Mutations in a minibinder modelled against ALG13

A phenylalanine at the very end of the chain marks one edge of a binding site on ALG13, a UDP-N-acetylglucosamine transferase subunit from Hamiltosporidium. The rest of the site combines hydrophobic helix faces, polar side chains and loops. None of the binders described here has been made or assayed, and all structures and binding effects are computed.

Target sequence: MKLLVTVGSTSFDLLIKKIVENIHILQKKFTKIFIQTGETNEKFNKIENVTIINYKYPLPIDIYDVILTHGGTGTILESLFANKSTFVIINENLKHNHQSDFVKRMEAYIHIVSLQNVIEMLIQDNLLPKKKLLPSKEILF

Starting 66-residue binder: SPYENLESMSQEELEELFEKAFSELSPKMPEEEKQQGTDFVKEFFGPEDLIELLRHLAAKIEARNQ

The predicted pose of the binder on its target:
């Protein structure tokens, strides 16, 4: 199983640090991990089978199985249309805006997680998409 | 470019632009599946969500053309 973590063009250093600090736990489940960090001054050691890059366009969503994102509507839709298991972490700074409300409306399709529970949620046995949006995987963005 | 005027568009105009962009990015998708995706977006995406989405799709279309 392969994990993609993306925070868009901004930064979410607390999430990235938490993922990297728990990377060995995650690697028991994920054979390949791609981490797109956004704009950050943090330096990360090389980790086998883990790609860490500030930004990548386009994101390689198609070749990953589980997508963790912080709530960009385009990335969420792209992940759902590709029938990926989509985990959305709500950034506390976005709590009272349209993105937070949007994420809550999507609850039937996504796994809503917090910084506190994200590692536990990612390692659970059932990572299948909550609700399949499109029947075909052959035709993607 | 229609993507430069997004904030002046009505919900209906934003939805129509989405349908065009989605069809362009998914040319092999069966019409029934395109309709399912369009209906999903119309149900869950308000004007601000659509503007953000359309900026994302415009970037993908531009990248394809390079």
């Amino acid at each position: 199983m392969k994990l993609l973590v993306t925070v868009g063009s901004t930064s979410f250093d607390l999430l990235i640090k938490k993922i990297v600090e728990n990377i060995h736990i995650l690697q028991k489940k994920f054979t390949k991990i791609f981490i797109q960090t956004g704009e950050t001054n943090e330096k990360f050691n090389k980790i086998e089978n883990v790609t860490i890059i500030n930004y990548k366009y386009p994101l390689p969503i198609d070749i990953y199985d589980v997508i963790l994102t912080h709530g960009g509507t385009g990335t969420i839709l792209e992940s759902l249309f590709a029938n990926k298991s989509t985990f959305v972490i709500i950034n506390e700074n976005l709590k009272h805006n349209h993105q937070s409300d949007f994420v809550k409306r999507m609850e039937a399709y996504i796994h809503i997680v917090s910084l506190q529970n994200v590692i536990e949620m990612l390692i659970q046995d059932n990572l299948l998409p909550k609700k399949k949006l499109l029947p075909s995987k052959e035709i993607l963005f | 470019s229609p993507y430069e005027n997004l904030e002046s568009m009505s919900q209906e105009e934003l939805e129509e632009l989405f349908e065009k962009a989605f069809s362009e990015l998914s040319p092999k998708m069966p019409e029934e599946e395109k309709q399912q995706g369009t209906d999903f977006v119309k149900e869950f995406f308000g004007p601000e969500d659509l503007i953000e989405l359309l900026r994302h799709l415009a970037a993908k279309i531009e990248a394809r053309n390079q």

Each design is built on, and compared with, the parent sequence, meaning the best binder up to that point.

The L25→H, H56→G variant binds the target much worse, probably. Binder H56, in helix 4, rests on target G74 and hydrogen bonds to target E78, whereas glycine makes no lasting contact and tends to destabilize helices. H25, in helix 2, leans more fully on the target's terminal F141 than leucine does. The lost histidine is a plausible cause, though the pair does not isolate it.

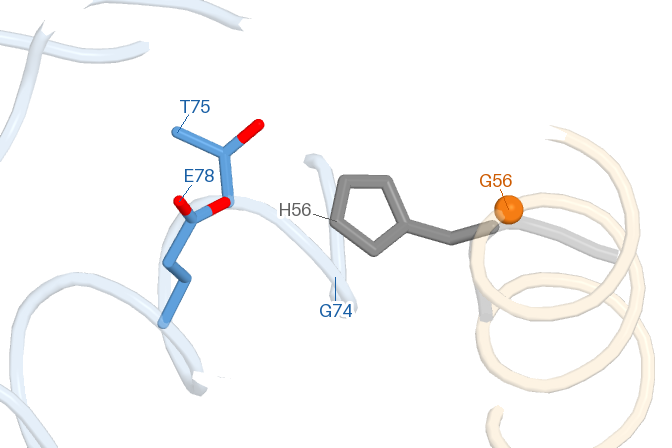
H56→G beside target G74, T75 and E78, with the old side chain in gray, the new residue in orange and the target in blue. Dashes in these pictures mark polar contacts in a single prediction; the description keeps to bonds found in a majority of the models.

F18→L with R64→Y is likely a setback. In helix 2, F18 covers target L77, which the shorter leucine no longer reaches consistently. Near the binder's end, R64 only grazes target F141, and tyrosine finds no stable partner. Thinner hydrophobic packing may account for the decline.

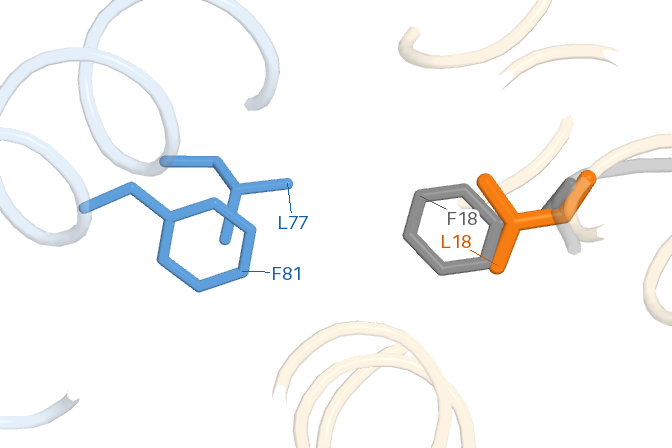
F18→L with target L77 and F81.

The interaction made by the A63→I, R64→K variant is predicted to gain strength over the parent sequence. A63, in helix 4, hardly meets target Y57, while the larger isoleucine packs against its ring. K64 gives up the arginine's marginal contact with target F141. Added nonpolar contact at position 63 is the likelier explanation, and both mutations are carried forward.

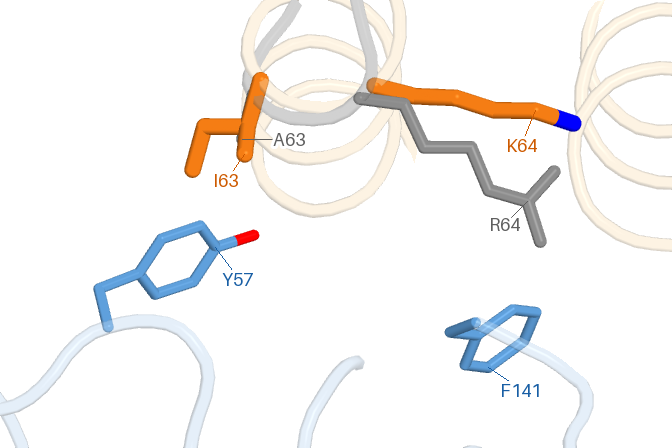
A63→I and R64→K with target Y57 and F141.

The E52→A variant probably binds far more weakly. From helix 4, E52 lies against target T73 and hydrogen bonds to its backbone, as well as to target H98 and Q99. Alanine is too short and has no polar group to replace these bonds, and only brushes T73. A new bond from binder D49 to target H98 evidently does not compensate.

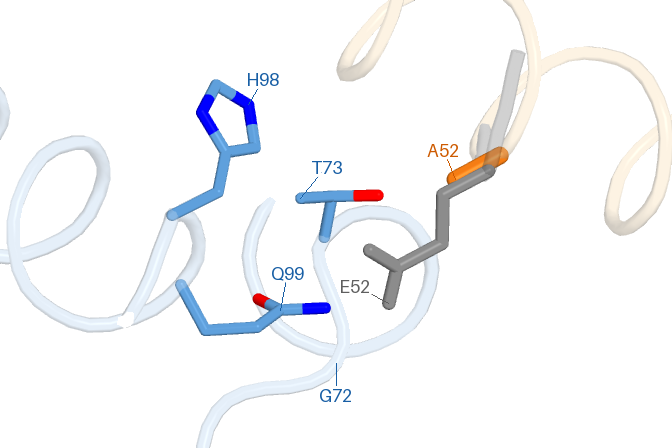
E52→A with target G72, T73, H98 and Q99.

E52→Q is likely a step backward, though a smaller one than alanine. Glutamine preserves the packing against target T73 but loses the hydrogen bonds to its backbone and to target H98 and Q99. Since the two side chains are similar in size, this suggests that the site favors a charged carboxylate able to accept bonds through both oxygens.

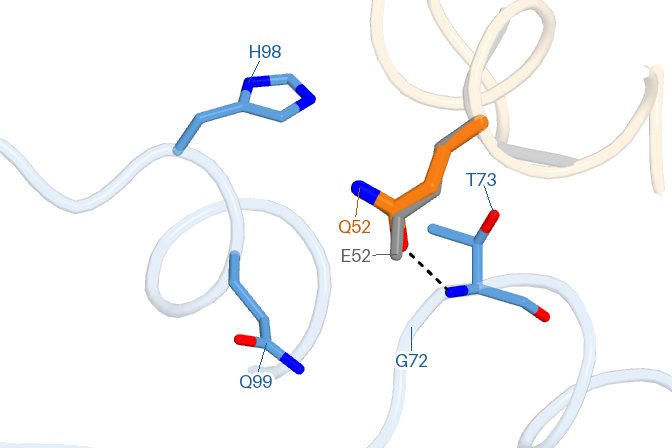
E52→Q with target G72, T73, H98 and Q99.

With F22→L and L57→F, the modelled interaction loses strength against the parent sequence. L22, in helix 2, still meets target F81 and F141 as the phenylalanine does, and position 57, in helix 4, still meets F141. Binder F18 even gains contact with target F81. These contacts do not explain the loss.

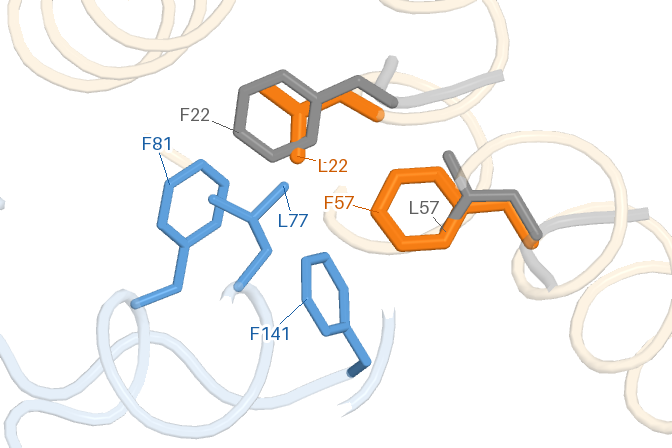
F22→L and L57→F with target L77, F81 and F141.

The H56→S variant binds much worse, probably. Serine gives up the histidine's hydrogen bond to target E78 and a backbone bond involving target Y57, and makes only glancing contact with Y57 and G74. Binder E52 also loses its bond to target Q99. A small polar group seems unable to reach across this space, in keeping with the glycine design.

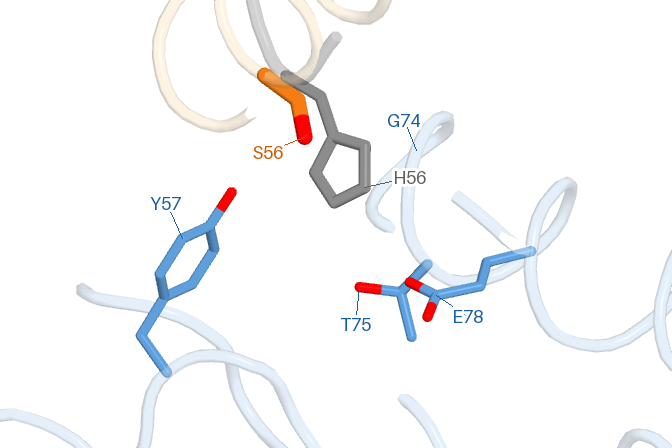
H56→S with target Y57, G74, T75 and E78.

E52→Q with H56→F is likely a major setback. Q52 again touches target T73 without the glutamate's hydrogen bonds. F56 packs against target G74 and F141, but its ring cannot donate a bond to target E78. The predicted drop exceeds that of E52→Q alone on the same parent sequence, implying that aromatic bulk does not replace the histidine's polar chemistry.

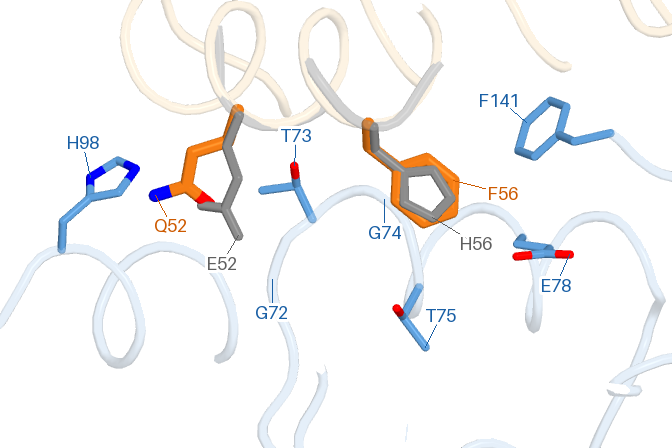
H56→F and E52→Q with target G72, T73, G74, T75, E78, H98 and F141.

The interaction made by the F45→E variant is expected to be far weaker than that of the parent sequence. F45 extends from the loop between helices 3 and 4 onto target L77 and F102. Glutamate holds no consistent contact, and binder F18 and V41 shift from target L77 to F81. A charge is presumably a poor match for this hydrophobic patch.

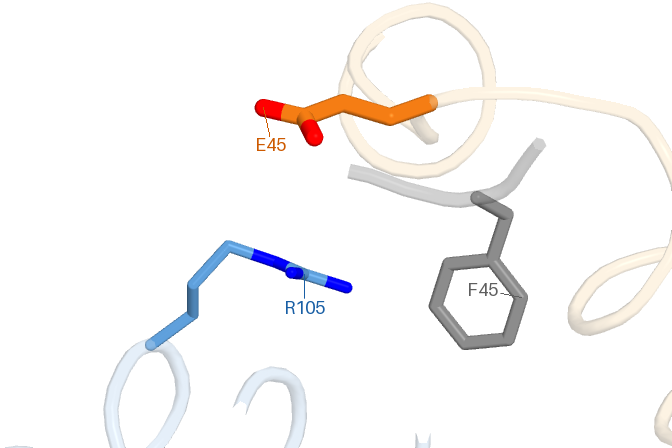
F45→E with target R105, showing the old binder superimposed on the new pose.

The E33→N variant binds the target better, probably. E33, in helix 3, lies against target P135 and S136 and hydrogen bonds to S136, including its backbone. Asparagine keeps those bonds, adds bonding to target E138, and packs against L134 and E138 instead. A neutral amide that can donate hydrogen bonds plausibly suits this acidic neighbor better than another negative charge. N33 joins the parent sequence.

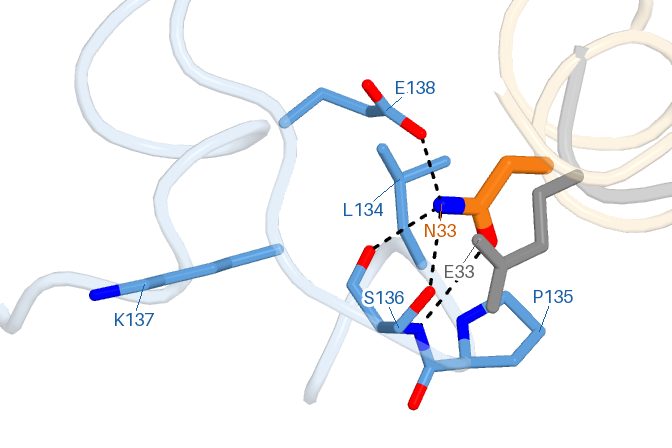
E33→N with target L134, P135, S136, K137 and E138.

F22→L on its own is likely a wash, and is not retained. Leucine contacts target F81 and L140 just as phenylalanine now does, so an aromatic ring appears unnecessary here. This casts suspicion on L57→F in the earlier pair, although the parent sequence has changed since then.

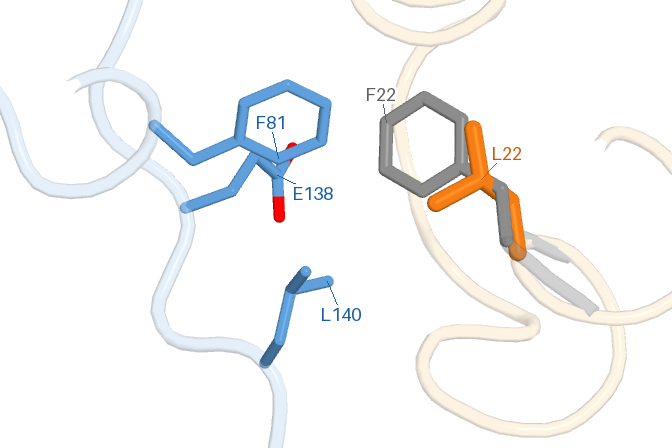
F22→L with target F81, E138 and L140.

The predicted interaction weakens sharply with F40→D and H56→Q. In the parent sequence, F40 projects from helix 3 into a pocket of target L77, L80, M106, Y109 and L133, while H56 bonds to target E78. The variant has no reliably placed complex, so its contacts cannot be read. Burying aspartate in that pocket should be costly, but the two effects cannot be separated.

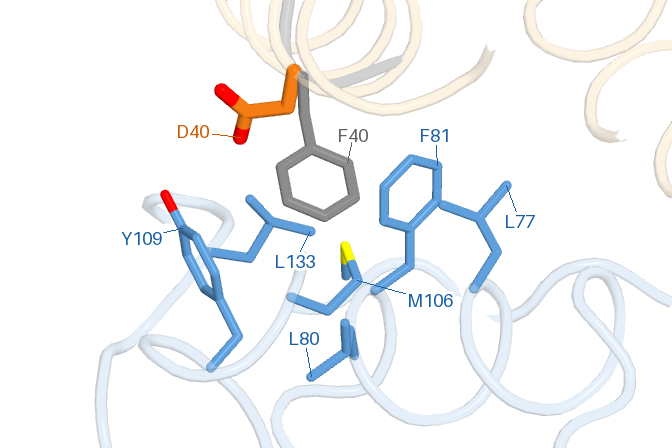
F40→D with target L77, L80, F81, M106, Y109 and L133, showing the variant superimposed on the earlier design's pose.

The E32→N, G37→P variant probably binds much less well. Both positions lie in helix 3. N32 loses the glutamate's faint contact with target P135. G37 skims target F81 and L134, whereas proline presses on F81 and I139, and binder F18 and F22 both leave F81. Proline may distort the helix and displace these neighbors, though it is not tried alone.

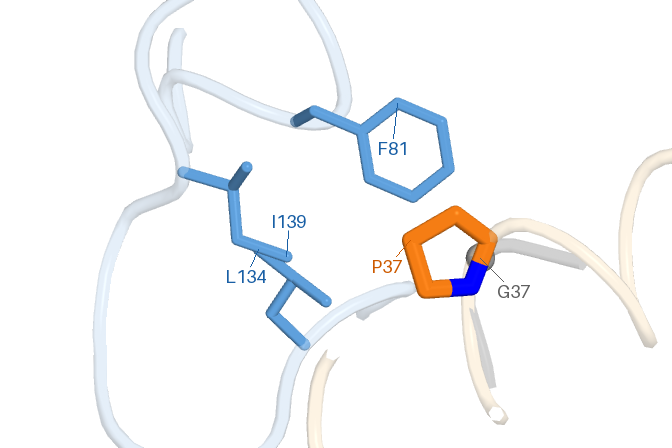
G37→P with target F81, L134 and I139.

F40→I with E52→H is likely a large step down. Isoleucine keeps target M106 and L133 but no longer reaches L77, L80 or Y109, so hydrophobicity alone seems not to fill the pocket. H52 scarcely meets target T73 and makes none of the glutamate's hydrogen bonds. Binder N33 also loses its bond to the target S136 backbone. Either mutation could drive the decline.

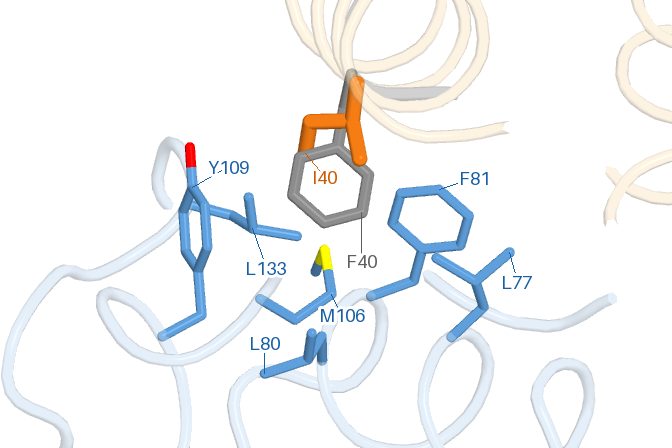
F40→I with target L77, L80, F81, M106, Y109 and L133.

The L25→Q, E48→N variant is predicted to bind less strongly than the parent sequence. Q25 packs against target F141, where leucine only brushes I139 and L140. At the start of helix 4, the shorter N48 mostly withdraws from target H98, and binder E52 loses its bond to that residue. Looser contact around H98 may outweigh the new packing.

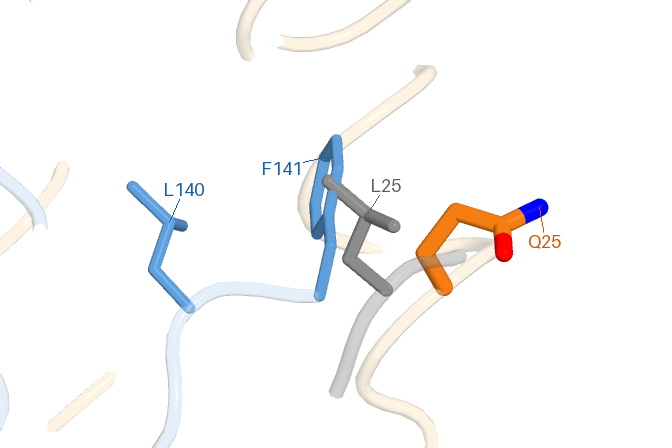
L25→Q with target L140 and F141.

The A59→R, K60→L variant binds the target better, probably. In helix 4, R59 lies against target Y57, which alanine hardly reaches. L60 gives up the lysine's salt bridge to target E78 and its backbone-mediated bonds with Y57 and L140, and packs against Y57, E78 and F141. Fuller coverage of the aromatic rings may repay those losses, although neither mutation can be credited alone. Both are carried forward.

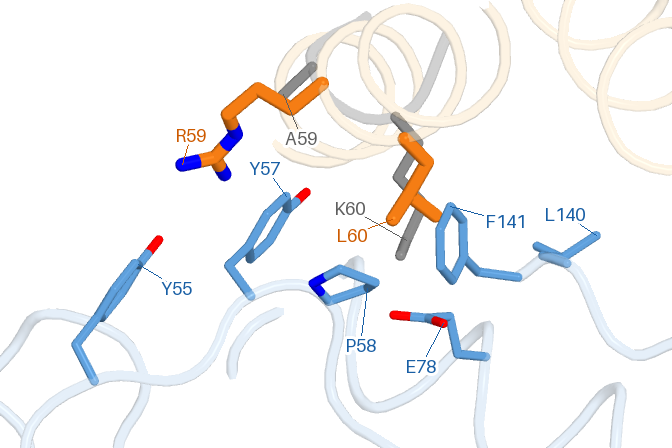
K60→L and A59→R with target Y55, Y57, P58, E78, L140 and F141.

D49→S with I63→V likely makes no real difference, and the parent sequence stays. In helix 4, serine keeps the contact with target F102 but drops the aspartate's salt bridge to R105 and hydrogen bond to H98. V63 remains on target Y57 and trades F141 for P58. The salt bridge may contribute little, unless the valine offsets its loss.

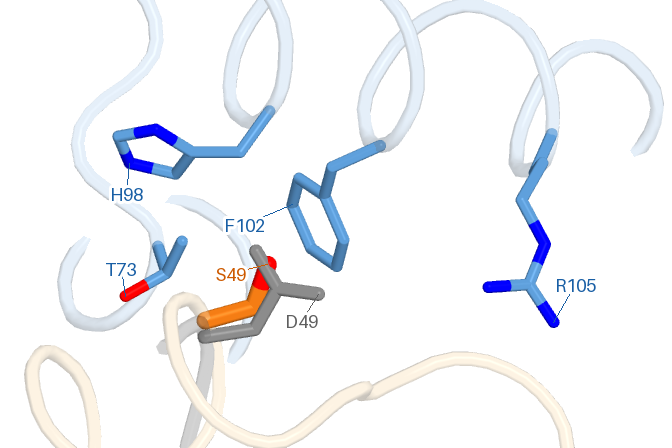
D49→S with target T73, H98, F102 and R105.

With F22→D and F45→I, the interaction is expected to lose much of its strength. In the parent sequence, F22 contacts target F81, E138 and L140, and F45 covers target T73, L77 and F102. The variant's placement is too uncertain to assign contacts. Aspartate would put a charge near hydrophobic residues and an acid, while isoleucine may cover less surface, so either could be responsible.

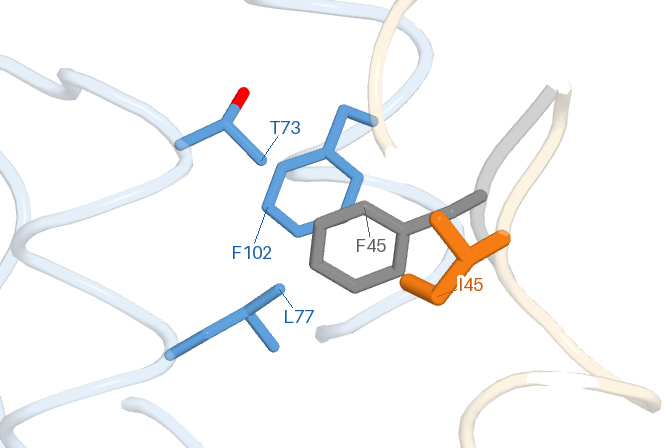
F45→I with target T73, L77 and F102.

The best binder overall carries E33→N, A59→R, K60→L, A63→I and R64→K. It is predicted to bind far better than the starting sequence, with a confidently modelled interface.

Final sequence: SPYENLESMSQEELEELFEKAFSELSPKMPEENKQQGTDFVKEFFGPEDLIELLRHLARLIEIKNQ

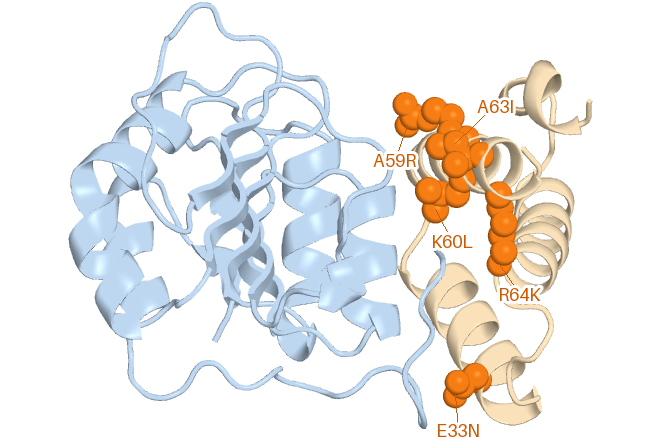
The final complex, with the target in pale blue, the binder in pale orange and side chains that differ from the start as orange spheres.

The predictions favor a binder that combines broad hydrophobic contact with precisely placed polar groups. Binder F45 covers target L77 and F102, F40 fills the pocket beside target M106 and Y109, and F18 spans target L77 and F81. Phenylalanine is the best-supported choice at each, although positions 18 and 40 change only in paired designs. At position 22, leucine serves about as well.

Among polar positions, the predictions favor glutamate at binder position 52 facing the target T73 backbone, histidine at 56 bonding to target E78, and asparagine at 33 beside target S136 and E138. Side chains with substantial nonpolar surface at binder positions 59, 60 and 63 appear to suit target Y57 and F141, while the salt bridges from positions 49 and 60 seem expendable. The changes to avoid are replacing binder E52 or H56, placing acids at hydrophobic positions 22, 40 or 45 and, more tentatively, introducing proline into helix 3.